# Minibinder design against putative odorant binding protein 6

The target was putative odorant binding protein 6 from Pyralidae.

Target sequence: MTTYLLVFVKIFLIQARTPEEIKGWFMQQGLACNNEYPITPEQMKMLQRHKIPDSENVKCLLACVFKKAQWLTDTGSFDIEKAKAISNEEFANSPEKKENAAKLFEECKSVNDKPVADGTKGCDRSYLATHCLVDNAPKFGFDLKHIHH

Starting binder: DDDEEESEEIKELADELMESFKEFLEEVEDSLSDKFKKMIYSYFKSRYDKVKKNPKDKEALKKLAQLLTVLLLLREFFAI

Predicted structure:
């Protein structure tokens, strides 16, 4: 009986989402955030080349995802503490990746000091945060592009 | 005729989007669960089939392209 209870407690504690499940969750939020802004062929070509378009529809799509992840505050600032909470769950079994993800988010807290033209809407801020995260990820051991075959 | 030629061009665009989507699935094969990949394939295929069935519905093509845009955009976070 005691061994059976300890096994259930262990299984319950292991039920944190896997990295694949967290990535799938972000994709699901993006799918729910599908927006009404038209995409141009040039913007699609940019994304195929891993370049993020500087367009309102893309920026606001990012803001919609950030809001669903609680990565934006009520004033539209990047909430790195909420972002760290997700990465702490994602990398629960990798202390090195957990620490490096936290450092990446701390590095990108500075996007909150940059002026934006859209006030508290969060579209410009989310775009800046995305670029900061993508640009700095390799510095912290995260390779966002599969260019090393 | 002009309507039929335009419809074939729209169908070709949809085919290009489907090819890009299949390349995306290959690129993220190890990043997403099999269950999730099956779900997004079914969802994308449904939208693709709507364009092929009625290529004059410009909104259907726009929605298909936007769906792929979302997927290509969010894959940029997949190393993290």
């Amino acid at each position: 009986m005691t061994t059976y209870l300890l096994v259930f407690v262990k299984i319950f504690l292991i039920q944190a989402r896997t990295p694949e499940e967290i990535k799938g969750w972000f994709m699901q939020q993006g799918l729910a955030c599908n927006n009404e802004y038209p995409i141009t062929p040039e913007q699609m070509k940019m994304l195929q080349r891993h370049k993020i378009p500087d367009s309102e529809n893309v920026k606001c799509l990012l803001a919609c995802v950030f809001k669903k992840a609680q990565w934006l505050t009520d004033t539209g600032s990047f909430d790195i503490e909420k972002a760290k909470a997700i990465s702490n769950e994602e990398f629960a079994n990798s202390p090195e990746k957990k620490e490096n993800a936290a450092k990446l988010f701390e590095e990108c807290k500075s996007v909150n000091d940059k002026p934006v033209a859209d006030g508290t809407k969060g579209c410009d801020r989310s775009y800046l945060a995305t670029h900061c995260l993508v640009d700095n990820a390799p510095k912290f051991g995260f390779d966002l592009k599969h260019i090393h075959h | 005729d002009d309507d039929e030629e335009e419809s074939e061009e729209i169908k070709e665009l949809a085919d290009e989007l489907m090819e890009s989507f299949k390349e995306f699935l290959e690129e993220v094969e190890d990043s997403l669960s099999d269950k999730f990949k099956k779900m997004i394939y079914s969802y994308f295929k449904s939208r693709y089939d709507k364009v092929k069935k009625n290529p004059k519905d410009k909104e259907a093509l726009k929605k298909l392209a936007q769906l792929l845009t979302v997927l290509l955009l969010l894959r940029e976070f997949f190393a993290i």

All structures and effects on binding were computed from a model's assessment of the interface, not measured.

## Leucine 71 to glutamate

Compared with the starting baseline, the binder carrying leucine 71 to glutamate showed a large loss of predicted affinity. Leu71, in helix 3, had rested against target Met27, whereas the variant could not be placed reliably. Putting a charge against a nonpolar side chain was the likely cost, and leucine stayed.

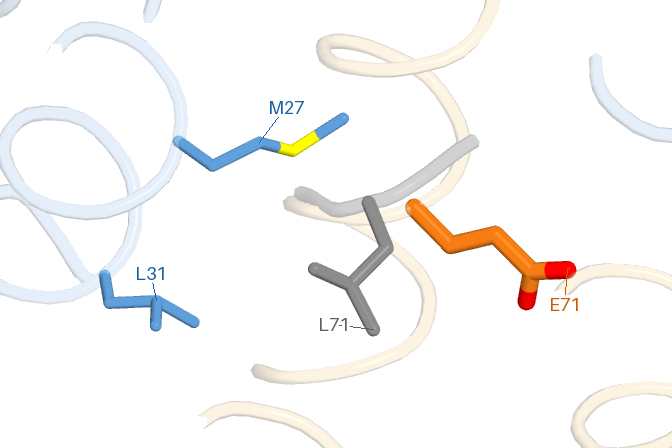
Leucine 71 (gray) to glutamate (orange), overlaid on the earlier pose, with target Met27 and Leu31 in blue. In every panel, a dashed line is a polar contact in that particular model; the description keeps to bonds found in a majority of the models.

## Glutamate 27 to isoleucine

Predicted binding after changing glutamate 27 to isoleucine appeared unchanged. In a shifted pose, this helix 1 residue traded a hydrogen bond to target His50 for contact with target Leu144 and a backbone hydrogen bond to Lys145. Gains and losses may have balanced, and the change was not kept.

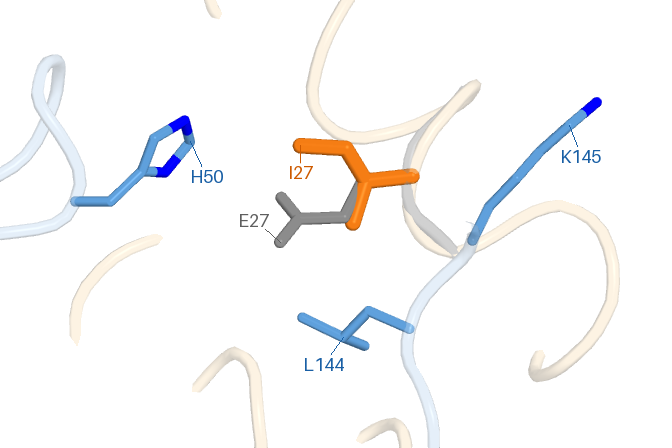
Glutamate 27 to isoleucine, with the old binder overlaid on the new pose, near target His50, Leu144 and Lys145.

## Leucine 74 to tyrosine and phenylalanine 77 to tyrosine

Changing leucine 74 and phenylalanine 77 to tyrosine seemed to hurt predicted binding. The pose shifted: in helix 3, position 74 moved from target Met27 to Leu62 and Val65, while position 77 left target Leu62, Phe66 and Thr130 for Trp71. Added bulk and hydroxyl groups may have suited this largely nonpolar surface poorly. Neither change was tested alone, and both were dropped.

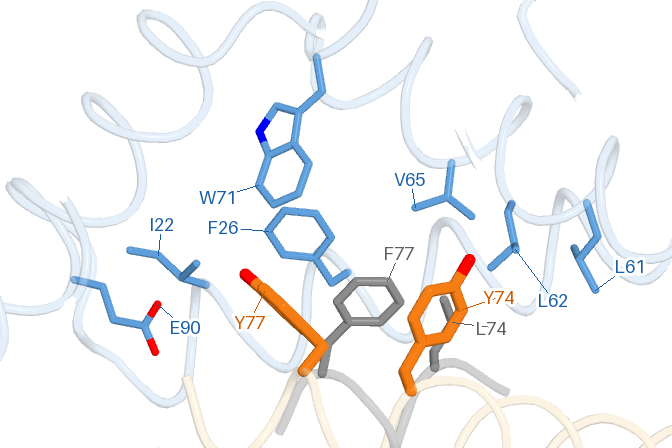
Leucine 74 and phenylalanine 77 to tyrosine, near target Leu62, Val65 and Trp71.

## Leucine 74 to arginine

Against the baseline, the leucine 74 to arginine variant was predicted to be much the weaker binder. The pose moved, and contact with target Met27 gave way to a salt bridge with target Glu90, close to the target's positive Lys23. Repulsion and lost nonpolar packing probably outweighed the bridge, so leucine remained.

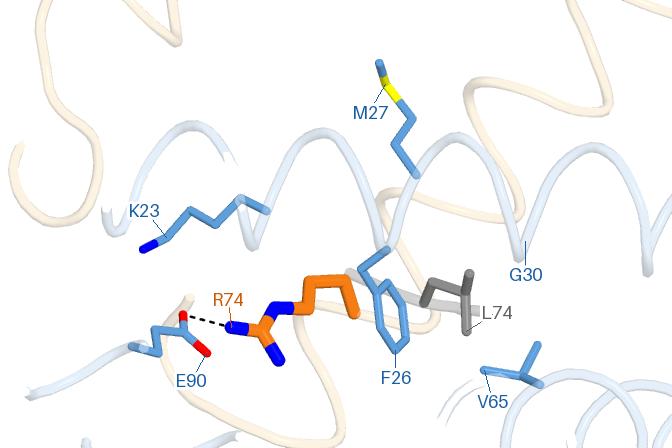
Leucine 74 to arginine, near target Lys23, Met27 and Glu90.

## Phenylalanine 78 to glutamine

With phenylalanine 78 changed to glutamine, modelled binding stayed level. The ring, at the end of helix 3, had lain against target Lys23 and Met27, while glutamine only grazed Lys23. This suggested that the ring gave little net benefit. The baseline stood.

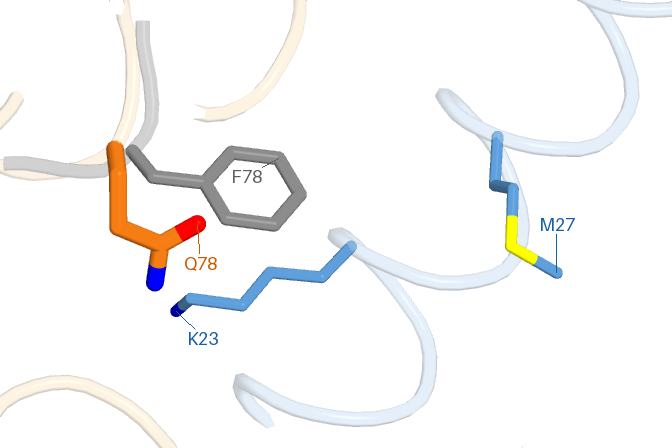
Phenylalanine 78 to glutamine, beside target Lys23 and Met27.

## Arginine 75 to lysine

Relative to the baseline, the binder carrying arginine 75 to lysine showed essentially no change in predicted affinity. Arg75 in helix 3 had hydrogen-bonded to the backbone of target Leu47 and leaned on His50, while lysine made only glancing contacts. New packing elsewhere, including binder Ala65 against target Pro41, may have compensated. Arginine was retained.

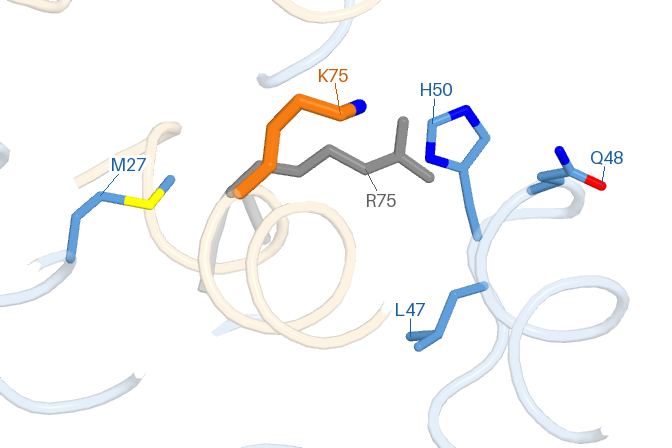
Arginine 75 to lysine, near target Met27, Leu47 and His50.

## Serine 31 to leucine

Binding after changing serine 31 to leucine was predicted to improve. This helix 1 position moved from target Lys23 to Leu144 as the pose shifted. Binder Ser33 also gained a hydrogen bond to target Glu20, and binder Ile40 reached target Met27. The benefit could have come from leucine's nonpolar contact or from the wider rearrangement. This variant became the baseline.

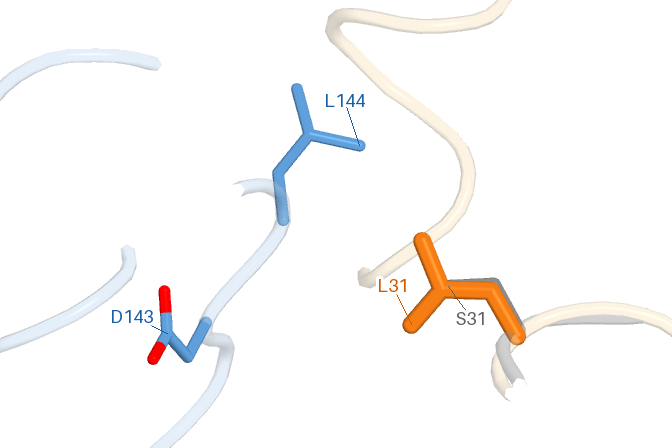
Serine 31 to leucine, with the old binder overlaid on the new pose, near target Asp143 and Leu144.

## Leucine 25 to methionine and leucine 67 to phenylalanine

Changing leucine 25 to methionine and leucine 67 to phenylalanine seemed to do nothing for predicted binding. Position 25 in helix 1 had no consistent target contact in either form. Phe67 in helix 3 kept target Leu31 and added Met27, but binder Ile40 lost its contact with that methionine, perhaps an even exchange. Neither change was carried forward.

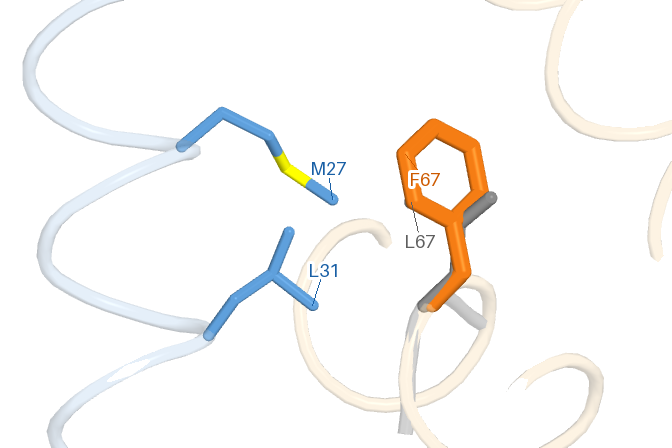
Leucine 67 to phenylalanine, beside target Met27 and Leu31.

## Isoleucine 80 to leucine

The isoleucine 80 to leucine variant was predicted to bind about as well as the baseline. The binder's last residue kept target Leu104 and exchanged Leu133 and Ala137 for Phe105 and Phe142. This hydrophobic region apparently accommodated either shape, and isoleucine stayed.

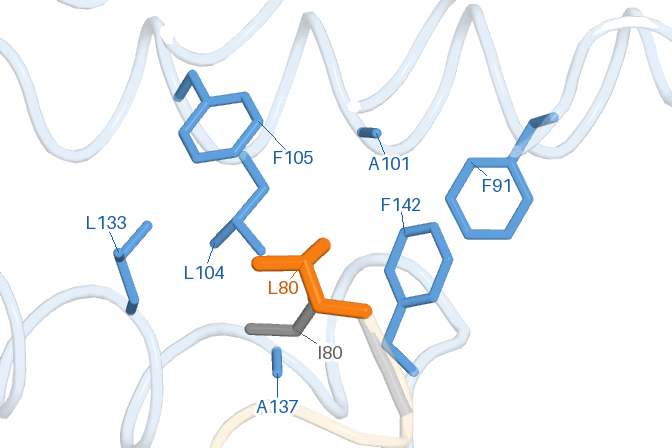
Isoleucine 80 to leucine, among target Leu104, Phe105, Leu133, Ala137 and Phe142.

## Alanine 79 to aspartate

With alanine 79 changed to aspartate, computed binding fell. Alanine, in the binder's tail, had sat against target Phe142 and Leu144. Aspartate kept the former, lost the latter and hydrogen-bonded to the backbone of target Asp143, while binder Glu27 and Ser33 lost their hydrogen bonds. A carboxylate may have been costly among nonpolar and acidic neighbours, and it was discarded.

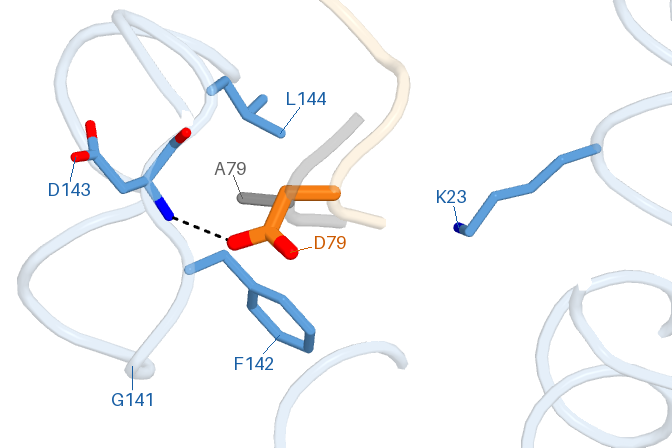
Alanine 79 to aspartate, near target Phe142, Asp143 and Leu144.

## Phenylalanine 78 to leucine

Compared with the baseline, the binder carrying phenylalanine 78 to leucine gained predicted affinity. In this baseline the ring had touched only target Lys23. Leucine contacted both Lys23 and Met27, and its backbone hydrogen-bonded to that lysine. A smaller side chain that remained nonpolar may have fitted best, consistent with glutamine's earlier lack of benefit. The variant became the baseline.

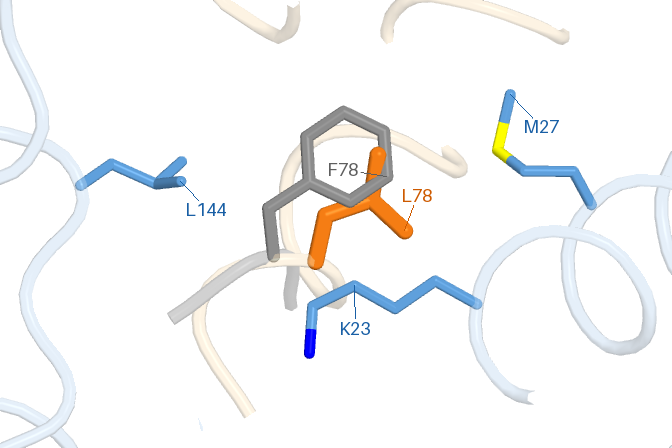
Phenylalanine 78 to leucine, near target Lys23, Met27 and Leu144.

## Glutamate 76 to lysine

Predicted binding after changing glutamate 76 to lysine appeared reduced. Glu76 in helix 3 had hydrogen-bonded to target His50. Lysine bonded to that residue's backbone instead and added contacts with target Ile52 and Val134. The contacts alone did not explain the loss, though the histidine may have preferred an acidic partner. Glutamate was kept.

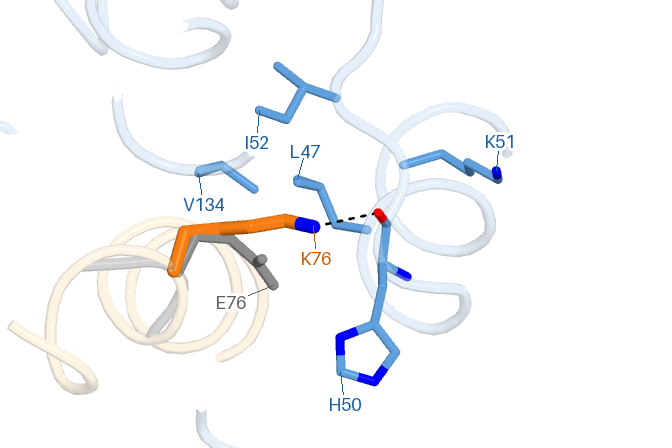
Glutamate 76 to lysine, near target His50, Lys51, Ile52 and Val134.

## Threonine 69 to glycine and leucine 74 to methionine

Changing threonine 69 to glycine and leucine 74 to methionine seemed to help predicted binding. In helix 3, glycine only skimmed target Ile39 and Met44, where threonine had packed. Met74 kept target Met27, Gly30 and Val65 and exchanged Leu31 for Phe26. Binder Ala65 and Leu68 also gained contacts with target Pro41 and Met44, respectively. Less bulk at 69 or a flexible nonpolar chain at 74 may have let the helix settle, but their effects were not separated. Both entered the baseline.

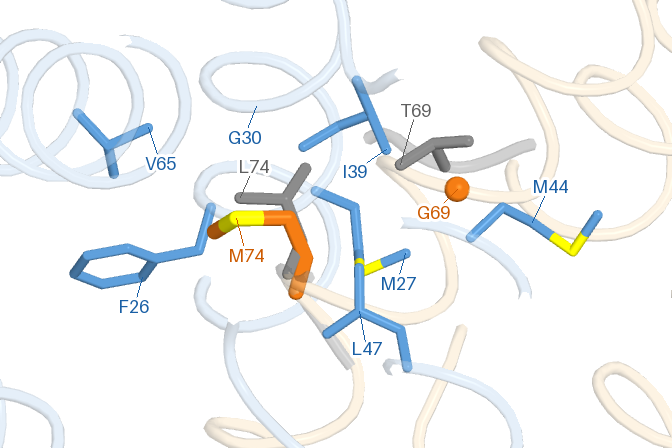
Threonine 69 to glycine and leucine 74 to methionine, near target Phe26, Met27, Ile39, Met44 and Val65.

## Serine 33 to proline and alanine 79 to proline

The variant changing both serine 33 and alanine 79 to proline was predicted to be about as good a binder as the baseline. Pro33 lay against target Glu20 and Gly24, where serine had only brushed Glu20, and Pro79 kept alanine's partners. Both sat in loops, which often tolerate proline better than helices do. Neither was adopted.

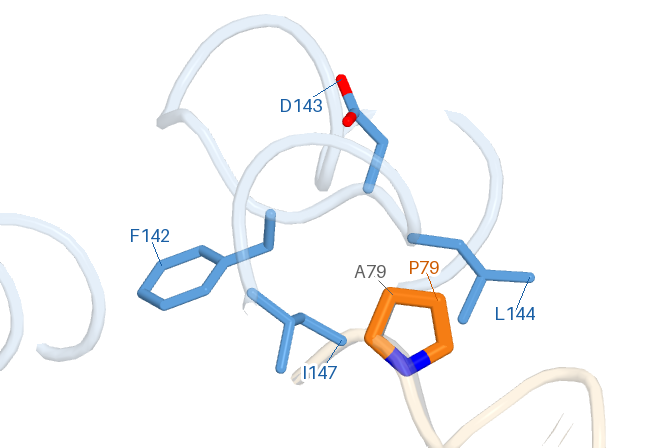
Alanine 79 to proline, near target Phe142, Asp143, Leu144 and Ile147.

## Leucine 31 to asparagine

With binder leucine 31 changed to asparagine, predicted binding held level. Leucine had packed against target Lys23 and Ile147, whereas asparagine scarcely reached the target. Leucine's packing therefore seemed dispensable in this baseline, which cautioned against attributing its earlier gain to hydrophobicity alone. The baseline kept leucine.

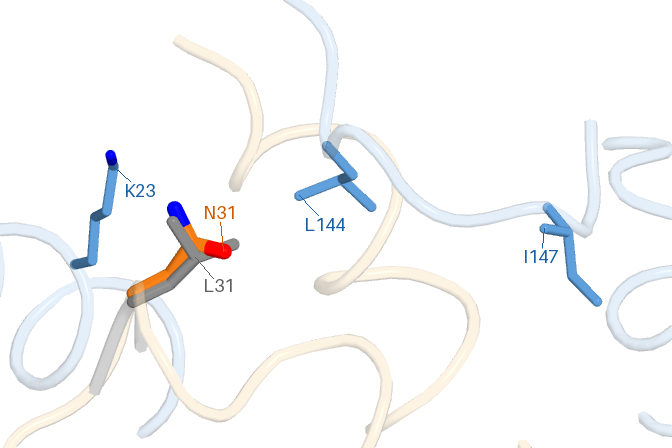
Leucine 31 to asparagine, near target Lys23, Leu144 and Ile147.

## Alanine 79 to proline

Relative to the baseline, the binder carrying only alanine 79 to proline showed no real change in predicted affinity. Both residues contacted target Phe142, Asp143 and Leu144, suggesting that either compact, uncharged side chain served. Alanine remained.

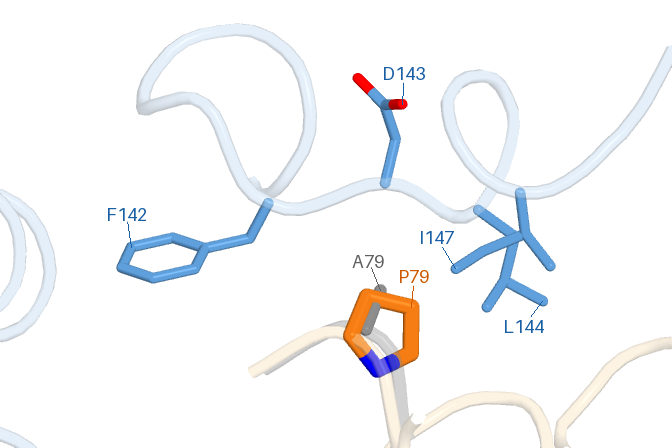
Alanine 79 to proline, beside target Phe142, Asp143 and Leu144.

## Valine 70 to glutamine and alanine 79 to histidine

Modelled binding after changing valine 70 to glutamine and alanine 79 to histidine appeared reduced. In helix 3, Gln70 gained a hydrogen bond to the backbone of target Gly30 but lost valine's contact with target Leu61. Binder His79 kept alanine's partners. Poorer nonpolar packing at 70 was a plausible cause, although histidine could also have contributed. Both were dropped.

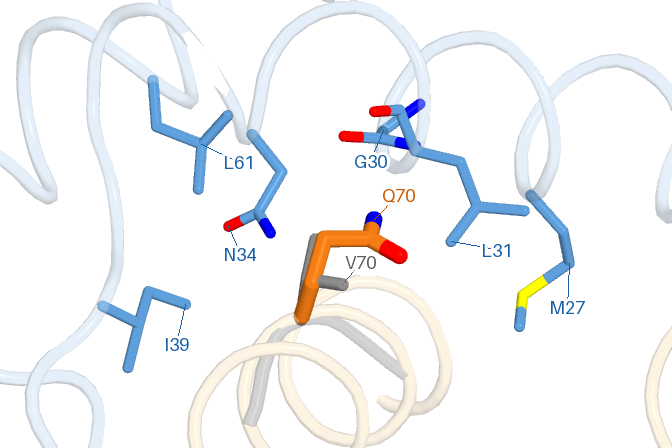
Valine 70 to glutamine, near target Gly30, Leu31, Asn34 and Leu61.

## The final design and what the predictions favored

The best design combined serine 31 to leucine, threonine 69 to glycine, leucine 74 to methionine and phenylalanine 78 to leucine. It was predicted to bind far better than the start, with a confidently modelled interface.

Final binder: DDDEEESEEIKELADELMESFKEFLEEVEDLLSDKFKKMIYSYFKSRYDKVKKNPKDKEALKKLAQLLGVLLLMREFLAI

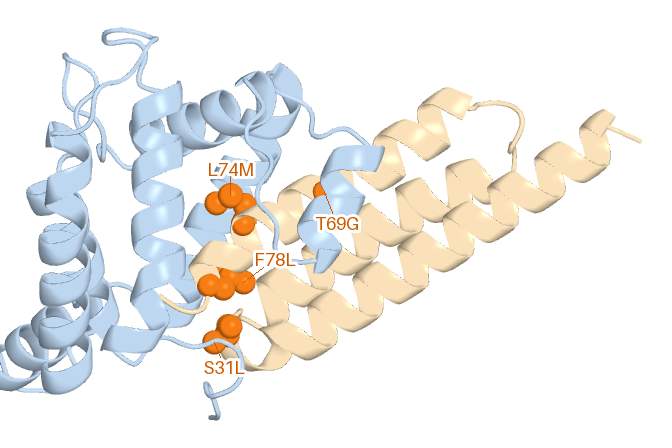
The final complex, with the target pale blue, the binder pale orange and side chains that differ from the start as orange spheres.

The predictions favored a largely nonpolar face on binder helix 3. Its Val70, Leu71 and Met74 covered the region around target Met27, Gly30 and Leu31, while binder Leu73 and Phe77 engaged the hydrophobic patch around target Leu62. Leucine was preferred at binder position 78, and glycine at 69 was favored together with methionine at 74. Beside target His50, glutamate suited binder position 76 better than lysine. The binder's tail accepted alanine or proline at 79 and isoleucine or leucine at 80, while position 31 favored leucine over serine but later tolerated asparagine.

The predictions argued most strongly against charge on the binder's nonpolar face, as with glutamate at 71 or arginine at 74. They also disfavored aspartate at 79, paired tyrosines at 74 and 77, and glutamine at 70 combined with histidine at 79. Keeping nonpolar packing generally fared better than trading it for a new hydrogen bond or salt bridge.